The starting design was a 79-residue minibinder against the UPF0102 protein FKZ61_12775 from Chloroflexota, whose sequence here may represent one domain.

Target: MPRDPRRSLGKTGEDLAAAHLTEAGLTILDRNWRCPAGEIDLVAQEMAPDFSRNGEPTPWLVLVEVRTRRGTHFGTALQSVTPRKQAKLREVAEHYVQQQGWTGPWRIDVVAIQMDRQGRLQAVEHIRHAVGGI

Starting design: MRLKFSPSEKKKLKKIYKELGLKEEDVPDSYESDYSKVLKKVISIMDKVAGIGLNQFLEMSDEEAEKASKYVAKKKKEI

In silico complex, binder last:
Amino acid sequence: MPRDPRRSLGKTGEDLAAAHLTEAGLTILDRNWRCPAGEIDLVAQEMAPDFSRNGEPTPWLVLVEVRTRRGTHFGTALQSVTPRKQAKLREVAEHYVQQQGWTGPWRIDVVAIQMDRQGRLQAVEHIRHAVGGI
Amino acid sequence: MRLKFSPSEKKKLKKIYKELGLKEEDVPDSYESDYSKVLKKVISIMDKVAGIGLNQFLEMSDEEAEKASKYVAKKKKEI
């Protein structure tokens, strides 16, 4: 089936987020992962310190929520992830972790993508451990 | 949503302030206090030099937060 020439704002932002994560050294493991409880935009892995192990570099599973804005919208990325949304993200992330049998450390990040009206990248904000209670 | 720091969380923030040569009494009561400019700089340093997030840091044990604070200070000196 031919590709729809119109792309959703969320899909374009996801591509930019994936590129940002890859440039930062993370490895993308999954995109648009779904389960009955919801979905995860991106799943990645990176080597990062684990302070329960004296800061030893350890593989972390990173579950990523992508937030996309276009136009003159200004930095409210953290405010756009409400406590209700955070709880949903934790629930879905736990399903992923359980399904993969992951026993190492894991976290939920937010990547906020700001684009101009022409769809050009203006800013990327990567908030590590954006969702607490893990 | 506003982040108000518990006594335990403030204790951890005092550790990283001390390791970075900052005044421990400058640790704010919340993320959005008038004195949060210093805190935002500390958060930026933790992220840029060590990839440590604020939530991650505040949820660590006291022992882990002490190790993380020293790690951040060490990494900052290496740049």

The binder sat against two stretches of the target. Binder residues Ile52, Met60, Glu64, Ala68 and Tyr71 gathered around the target's Phe51, a loop residue, while binder Lys67 reached the target's Asn54. Near the target's C-terminus, binder Asp47 paired with Arg128, and Asn55, Gln56 and Glu59 of the third helix made hydrogen bonds along the loop from His129 to Gly133. All structures and binding effects here were computed, and experiments would be needed to confirm them.

## Candidate 1: Gly51Lys

Gly51Lys was predicted to diminish binding sharply. The glycine, in a binder loop, had only grazed the target's Arg128, and with lysine the complex could not be modelled with confidence. So slight an original contact did not explain the loss, and the starting design remained the current lead.

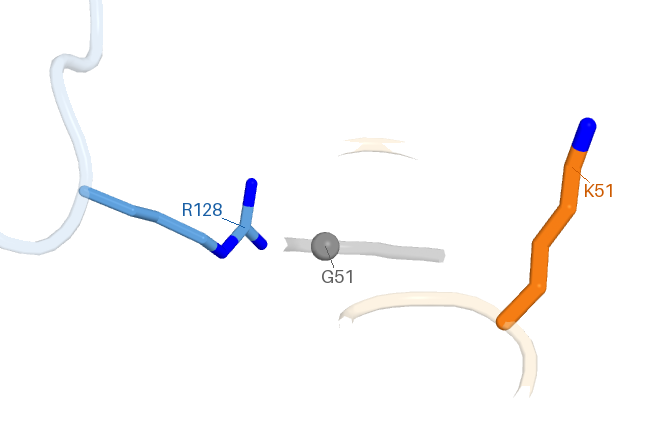
Gly51Lys is laid onto the earlier pose near target Arg128, with the old side chain gray, the new one orange and target residues blue. In every panel, a dashed line is a polar contact in that particular model; some don't hold up in repeat predictions, and the text doesn't count them.

## Candidate 2: Ala68Glu and Tyr71Val

The calculation strongly disfavored Ala68Glu with Tyr71Val. Both original residues, in the binder's fourth helix, had rested against the target's Phe51, and the tyrosine also met Pro49. No reliable pose emerged. A charge beside the aromatic ring or the loss of tyrosine's broad face could have been responsible.

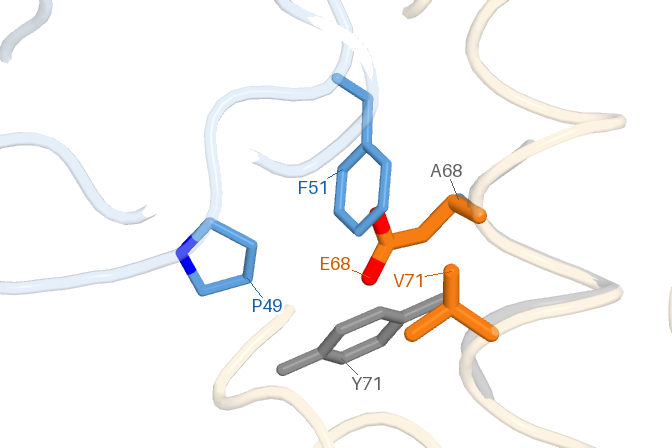
Ala68Glu and Tyr71Val are overlaid on the earlier pose beside target Pro49 and Phe51.

## Candidate 3: Asn55Asp and Gln56Met

Together, Asn55Asp and Gln56Met were predicted to diminish binding greatly. Asn55 had hydrogen-bonded to the backbone of target His129 and Ala130, and Gln56 to His129. The binder's placement became uncertain, perhaps because neither aspartate nor methionine can donate a side-chain hydrogen bond as an amide does.

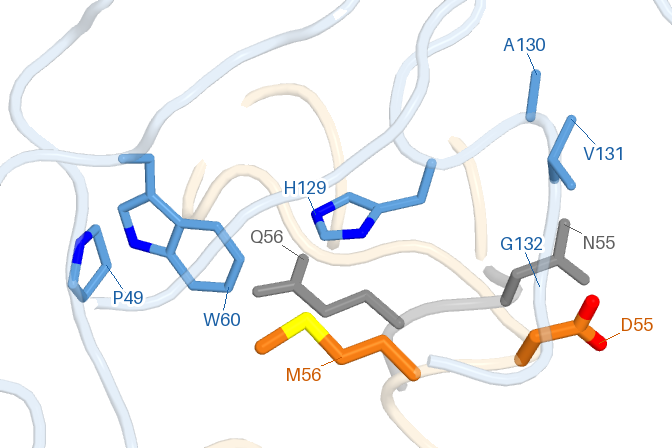
Asn55Asp and Gln56Met are shown with target Pro49, Trp60 and His129 through Gly132.

## Candidate 4: Lys67Leu and Ala68Thr

Lys67Leu with Ala68Thr was heavily disfavored by the calculation and gave no dependable pose. Leucine could not supply the lysine's hydrogen bond to target Asn54, while threonine put a branched, polar group where alanine had met target Phe51. Either replacement might have caused the loss.

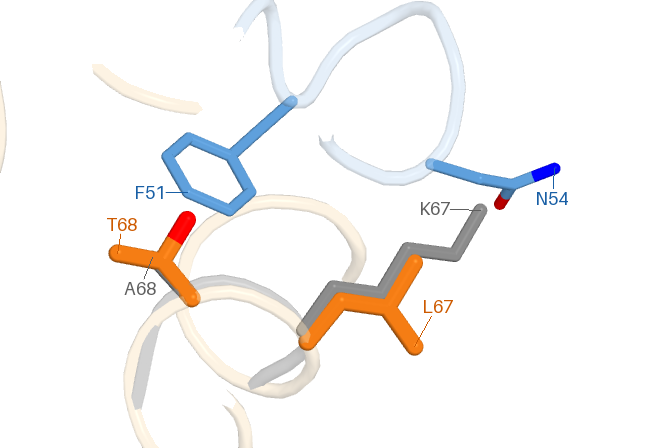
Lys67Leu and Ala68Thr are placed on the earlier pose near target Phe51 and Asn54.

## Candidate 5: Gln56Thr

On its own, Gln56Thr was predicted to diminish binding severely. Glutamine had both leaned on the target's His129 and hydrogen-bonded to it, whereas the threonine variant had no clear placement. The shorter side chain probably lacked the reach, suggesting that polarity alone was insufficient.

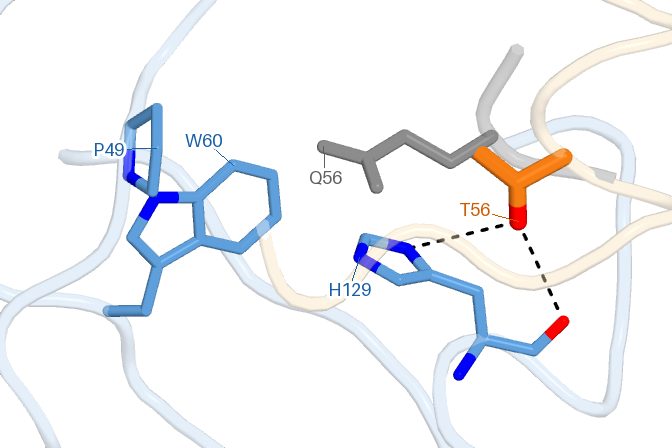
Gln56Thr appears with target Pro49, Trp60 and His129.

## Candidate 6: Glu64Gly

The calculation disfavored Glu64Gly. From the binder's fourth helix, the glutamate had lain against target Phe51 and Ser52. Glycine offered no side chain for that packing and may also have loosened the helix; the resulting pose was unreliable.

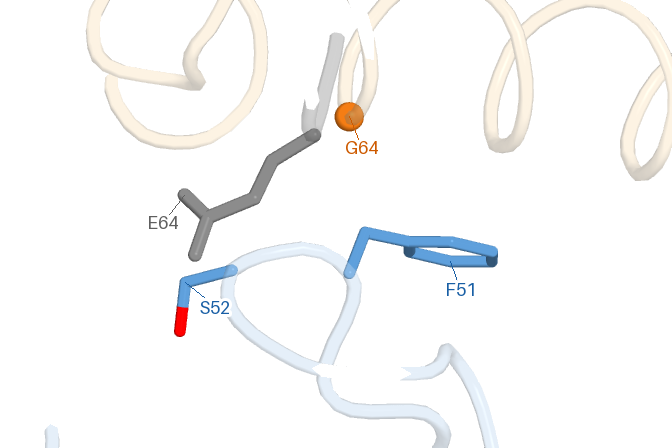
Glu64Gly is shown beside target Phe51 and Ser52.

## Candidate 7: Glu64Ile

Glu64Ile was predicted to diminish binding, and it left the binder's position in doubt. A hydrophobic side chain was evidently no substitute for glutamate against target Phe51 and Ser52. Both glycine and isoleucine lack its long, flexible shape and polar tip, which may have suited this site.

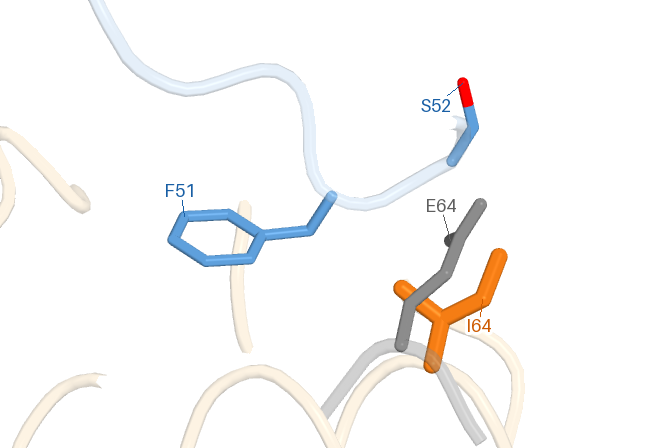
Glu64Ile is drawn with target Phe51 and Ser52.

## Candidate 8: Ala50Ser

Ala50Ser left predicted binding essentially unchanged. In the binder's second helix, alanine and serine alike only brushed the target's Pro49, so the added hydroxyl apparently had little to gain or disturb. The replacement was not kept.

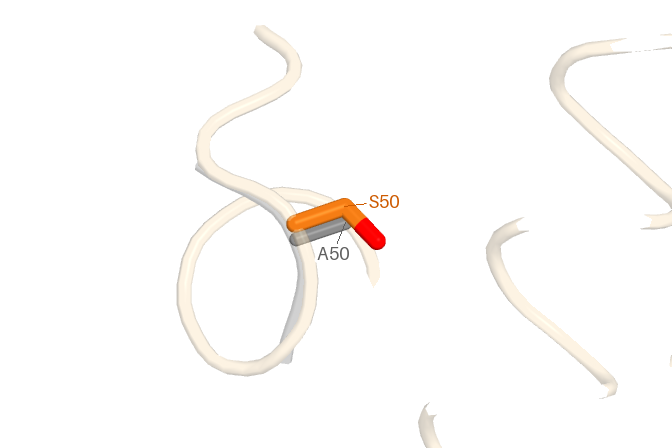
Ala50Ser is shown with no target residue near enough to draw.

## Candidate 9: Met60Ile

A large drop in binding was predicted for Met60Ile. The methionine had extended from a binder loop onto the target's Phe51, and isoleucine yielded no trustworthy pose. Although both are hydrophobic, the shorter, branched isoleucine may have been unable to mold itself to the ring.

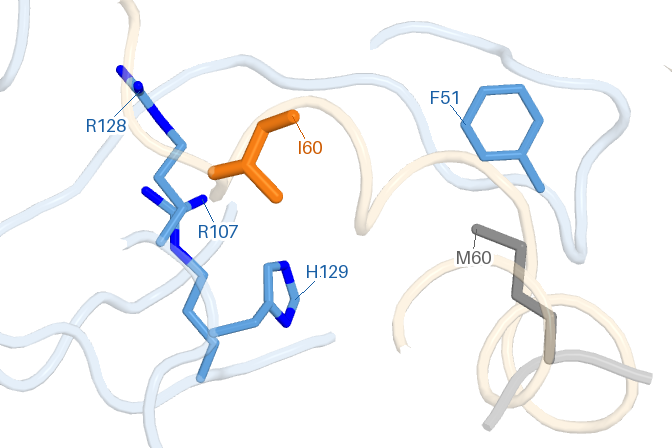
Met60Ile is superimposed on the earlier pose among target Phe51, Arg107, Arg128 and His129.

## Candidate 10: Glu59Gln and Lys67Asn

The pair Glu59Gln and Lys67Asn was disfavored by the calculation. Glu59 had touched target Gly132 and hydrogen-bonded to the backbone of Gly133, while Lys67 had bonded to target Asn54. With neutral amides at both positions, the pose was uncertain. Weaker hydrogen bonding or the shorter reach at position 67 could have contributed.

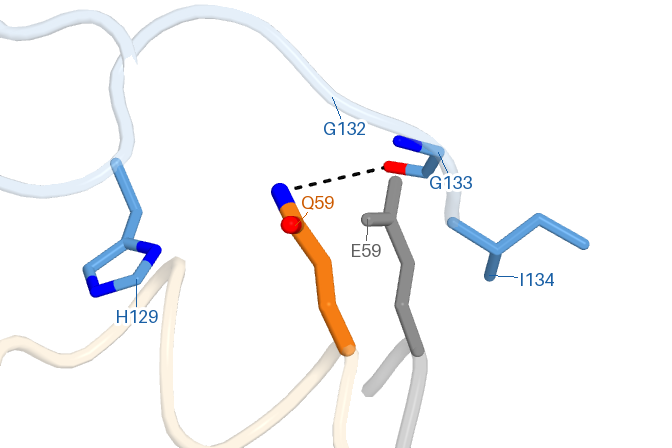
Glu59Gln is shown with target His129, Gly132, Gly133 and Ile134.

## Candidate 11: Asp47Arg

Asp47Arg was predicted to diminish binding. The aspartate, in the binder's second helix, had formed a salt bridge with the target's Arg128. Arginine could not make that pairing and would bring like charges together, a plausible reason that no convincing pose was found.

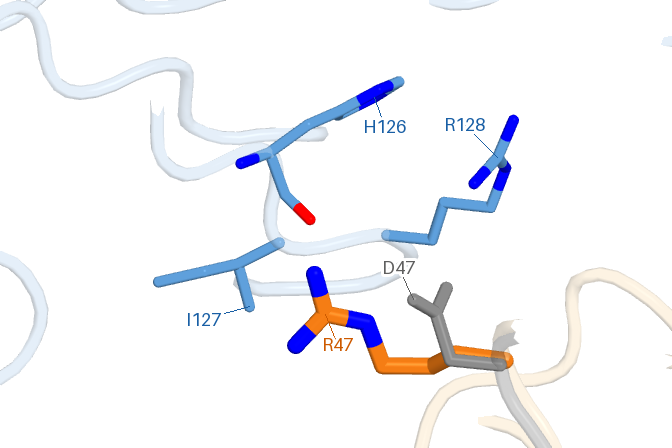
Asp47Arg is laid onto the earlier pose near target His126, Ile127 and Arg128.

## Candidate 12: Lys67Ala

The calculation disfavored Lys67Ala, which could not be placed reliably. Alanine suits a helix but lacks the length and amino group with which lysine had engaged target Asn54. This single replacement suggested that the lysine mattered in its own right.

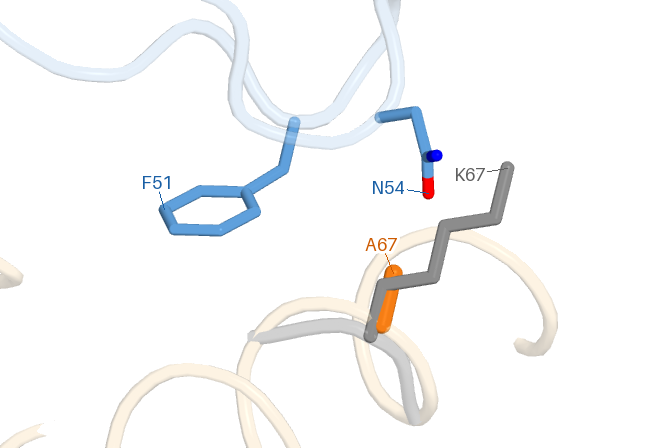
Lys67Ala appears beside target Phe51 and Asn54.

## Candidate 13: Gln56Thr and Glu64Ile

Combining Gln56Thr with Glu64Ile was predicted to diminish binding markedly. The pair gave up the glutamine that bonded to target His129 and the glutamate that met target Phe51 and Ser52, leaving no credible pose. Each had been disfavored alone, and there was no sign of compensation.

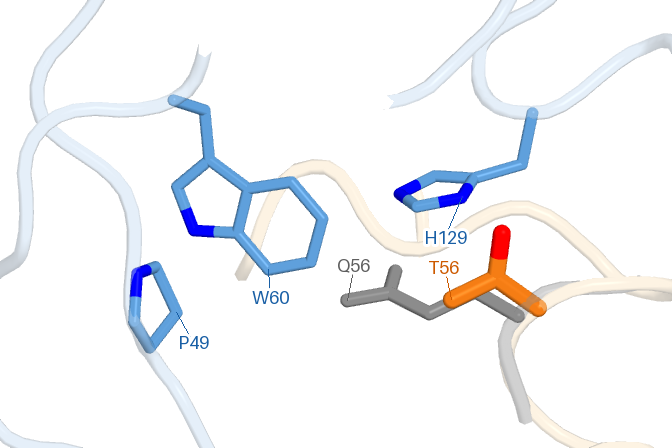
Gln56Thr is overlaid on the earlier pose with target Pro49, Trp60 and His129.

## Candidate 14: Ala68Phe and Glu78Leu

Ala68Phe with Glu78Leu was strongly disfavored by the calculation, and the pose was doubtful. Binder Glu78 had made no lasting target contact, so crowding where Ala68 met target Phe51 seemed the likelier cause. All three larger residues tried at position 68 had fared poorly, though always alongside another replacement.

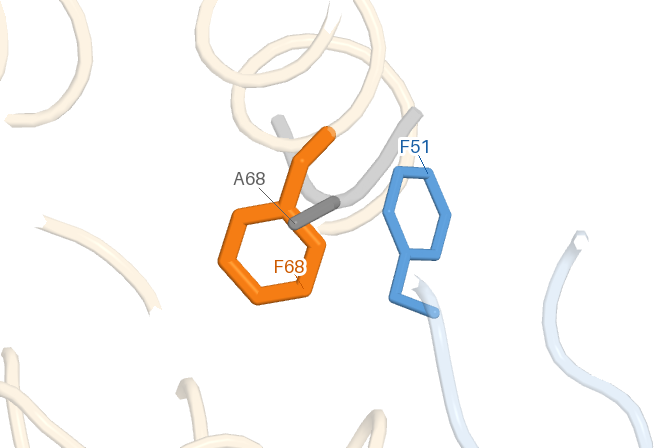
Ala68Phe is shown next to target Phe51.

## Candidate 15: Asp47Glu

For Asp47Glu, the prediction was diminished binding. Glutamate kept the negative charge, yet no secure pose preserved the salt bridge to target Arg128. Taken with Asp47Arg, this suggested that the pairing depended on aspartate's short length as well as its charge.

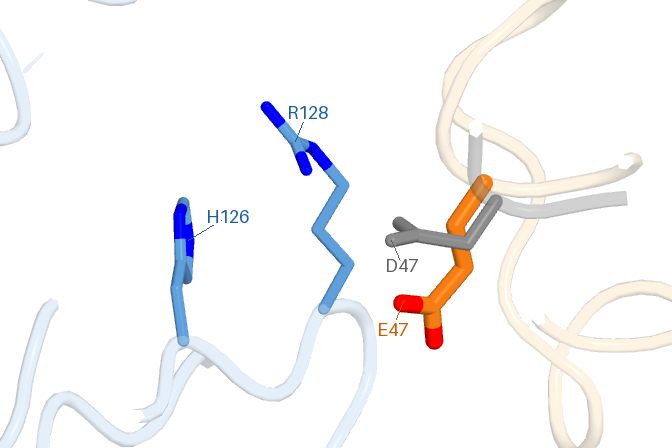
Asp47Glu is drawn with target His126 and Arg128.

## Candidate 16: Leu3Lys and Leu54Phe

Leu3Lys with Leu54Phe was predicted to boost binding greatly. Neither position, one in the binder's N-terminal loop and the other in its third helix, touched the target consistently before or after, so contacts did not explain the gain. Phenylalanine might have steadied the helix carrying Asn55 and Gln56, but the two effects were not separated. Both replacements were carried forward in the current lead.

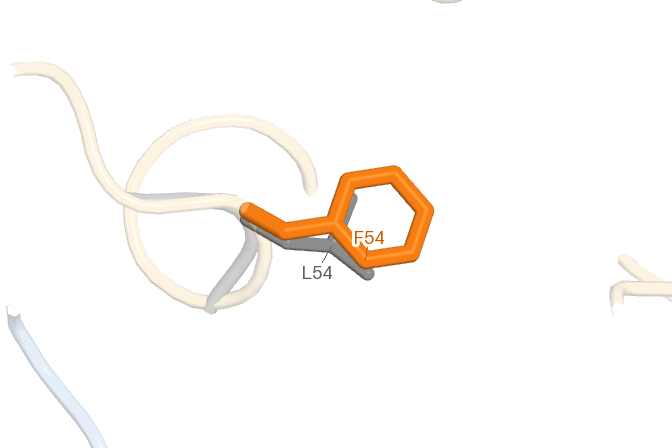
Leu54Phe is shown without target residues, none being close enough to draw.

## Candidate 17: Gly51Asp and Gln56Lys

Added to the current lead, Gly51Asp and Gln56Lys were heavily disfavored by the calculation. Aspartate replaced the glycine that skimmed target Arg128, but no believable pose supported a new salt bridge. Losing glutamine's hydrogen bond to target His129 could have been enough, given the Gln56Thr result, so aspartate's own effect remained unknown.

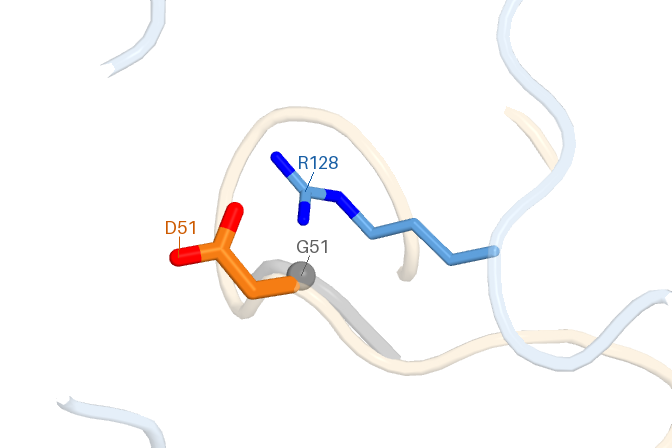
Gly51Asp appears near target Arg128.

## Candidate 18: Gly51Lys

In the current lead, Gly51Lys was predicted to boost binding substantially, and it was kept. Where glycine had scarcely reached the target, lysine lay against target Glu46, Ala48 and Arg128 and hydrogen-bonded to the backbone of Met47. Its long chain and amino tip probably suited this strand, outweighing the lost contact between binder Glu64 and target Ser52. The same replacement had been strongly disfavored in the starting design, so its benefit apparently depended on Lys3, Phe54 or both.

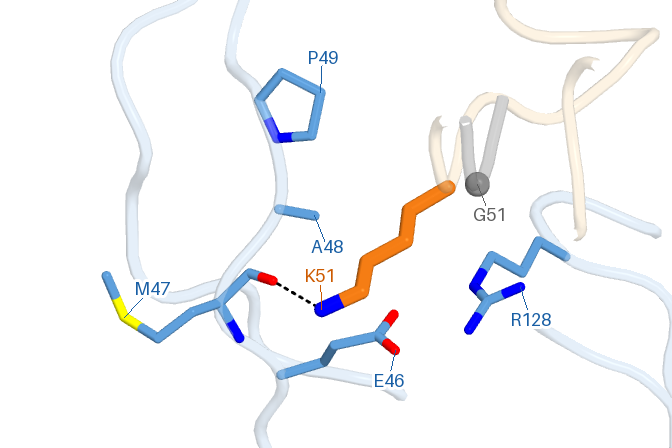
Gly51Lys is shown with target Glu46, Met47, Ala48, Pro49 and Arg128.

## What the predictions favored

The best design carried Leu3Lys, Gly51Lys and Leu54Phe. It was strongly favored over the start, and its interface was modelled with confidence.

Final design: MRKKFSPSEKKKLKKIYKELGLKEEDVPDSYESDYSKVLKKVISIMDKVAKIGFNQFLEMSDEEAEKASKYVAKKKKEI

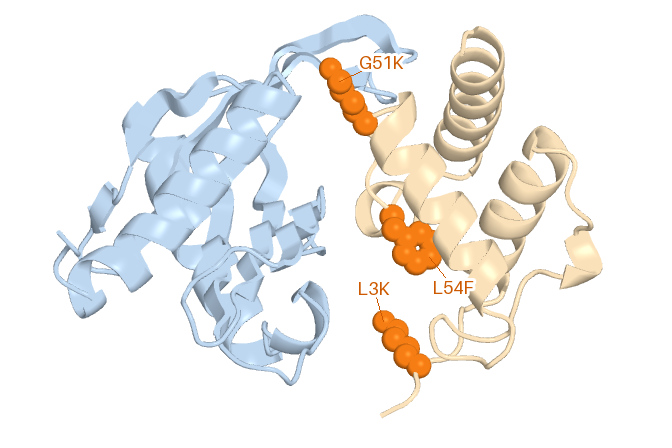
The whole final complex is shown with the target pale blue, the binder pale orange and side chains that differ from the start as orange spheres.

Around the target's Phe51, the predictions favored close packing by binder Ile52, Met60, Glu64, Ala68 and Tyr71, with Lys67 reaching target Asn54. Long, unbranched side chains were preferred at positions 60, 64 and 67. The case for a small residue at 68 and an aromatic one at 71 rested on paired replacements, and Ile52 was never varied.

Along the target's C-terminal loop, they favored precisely sized polar groups: binder Asp47 for Arg128, Gln56 for His129 and, on less direct evidence, Asn55 and Glu59 for the backbone. Lysine at binder position 51 added a hold on the target's Glu46 to Ala48 strand, but was favored only with Lys3 and Phe54 present.

The replacements to avoid, by these predictions, were those that shortened the side chain at 56 or 67, introduced branching at 60 or 64, or reversed or lengthened Asp47. Even conservative swaps at these contacts diminished predicted binding, whereas the gains came from positions that had made little or no contact with the target.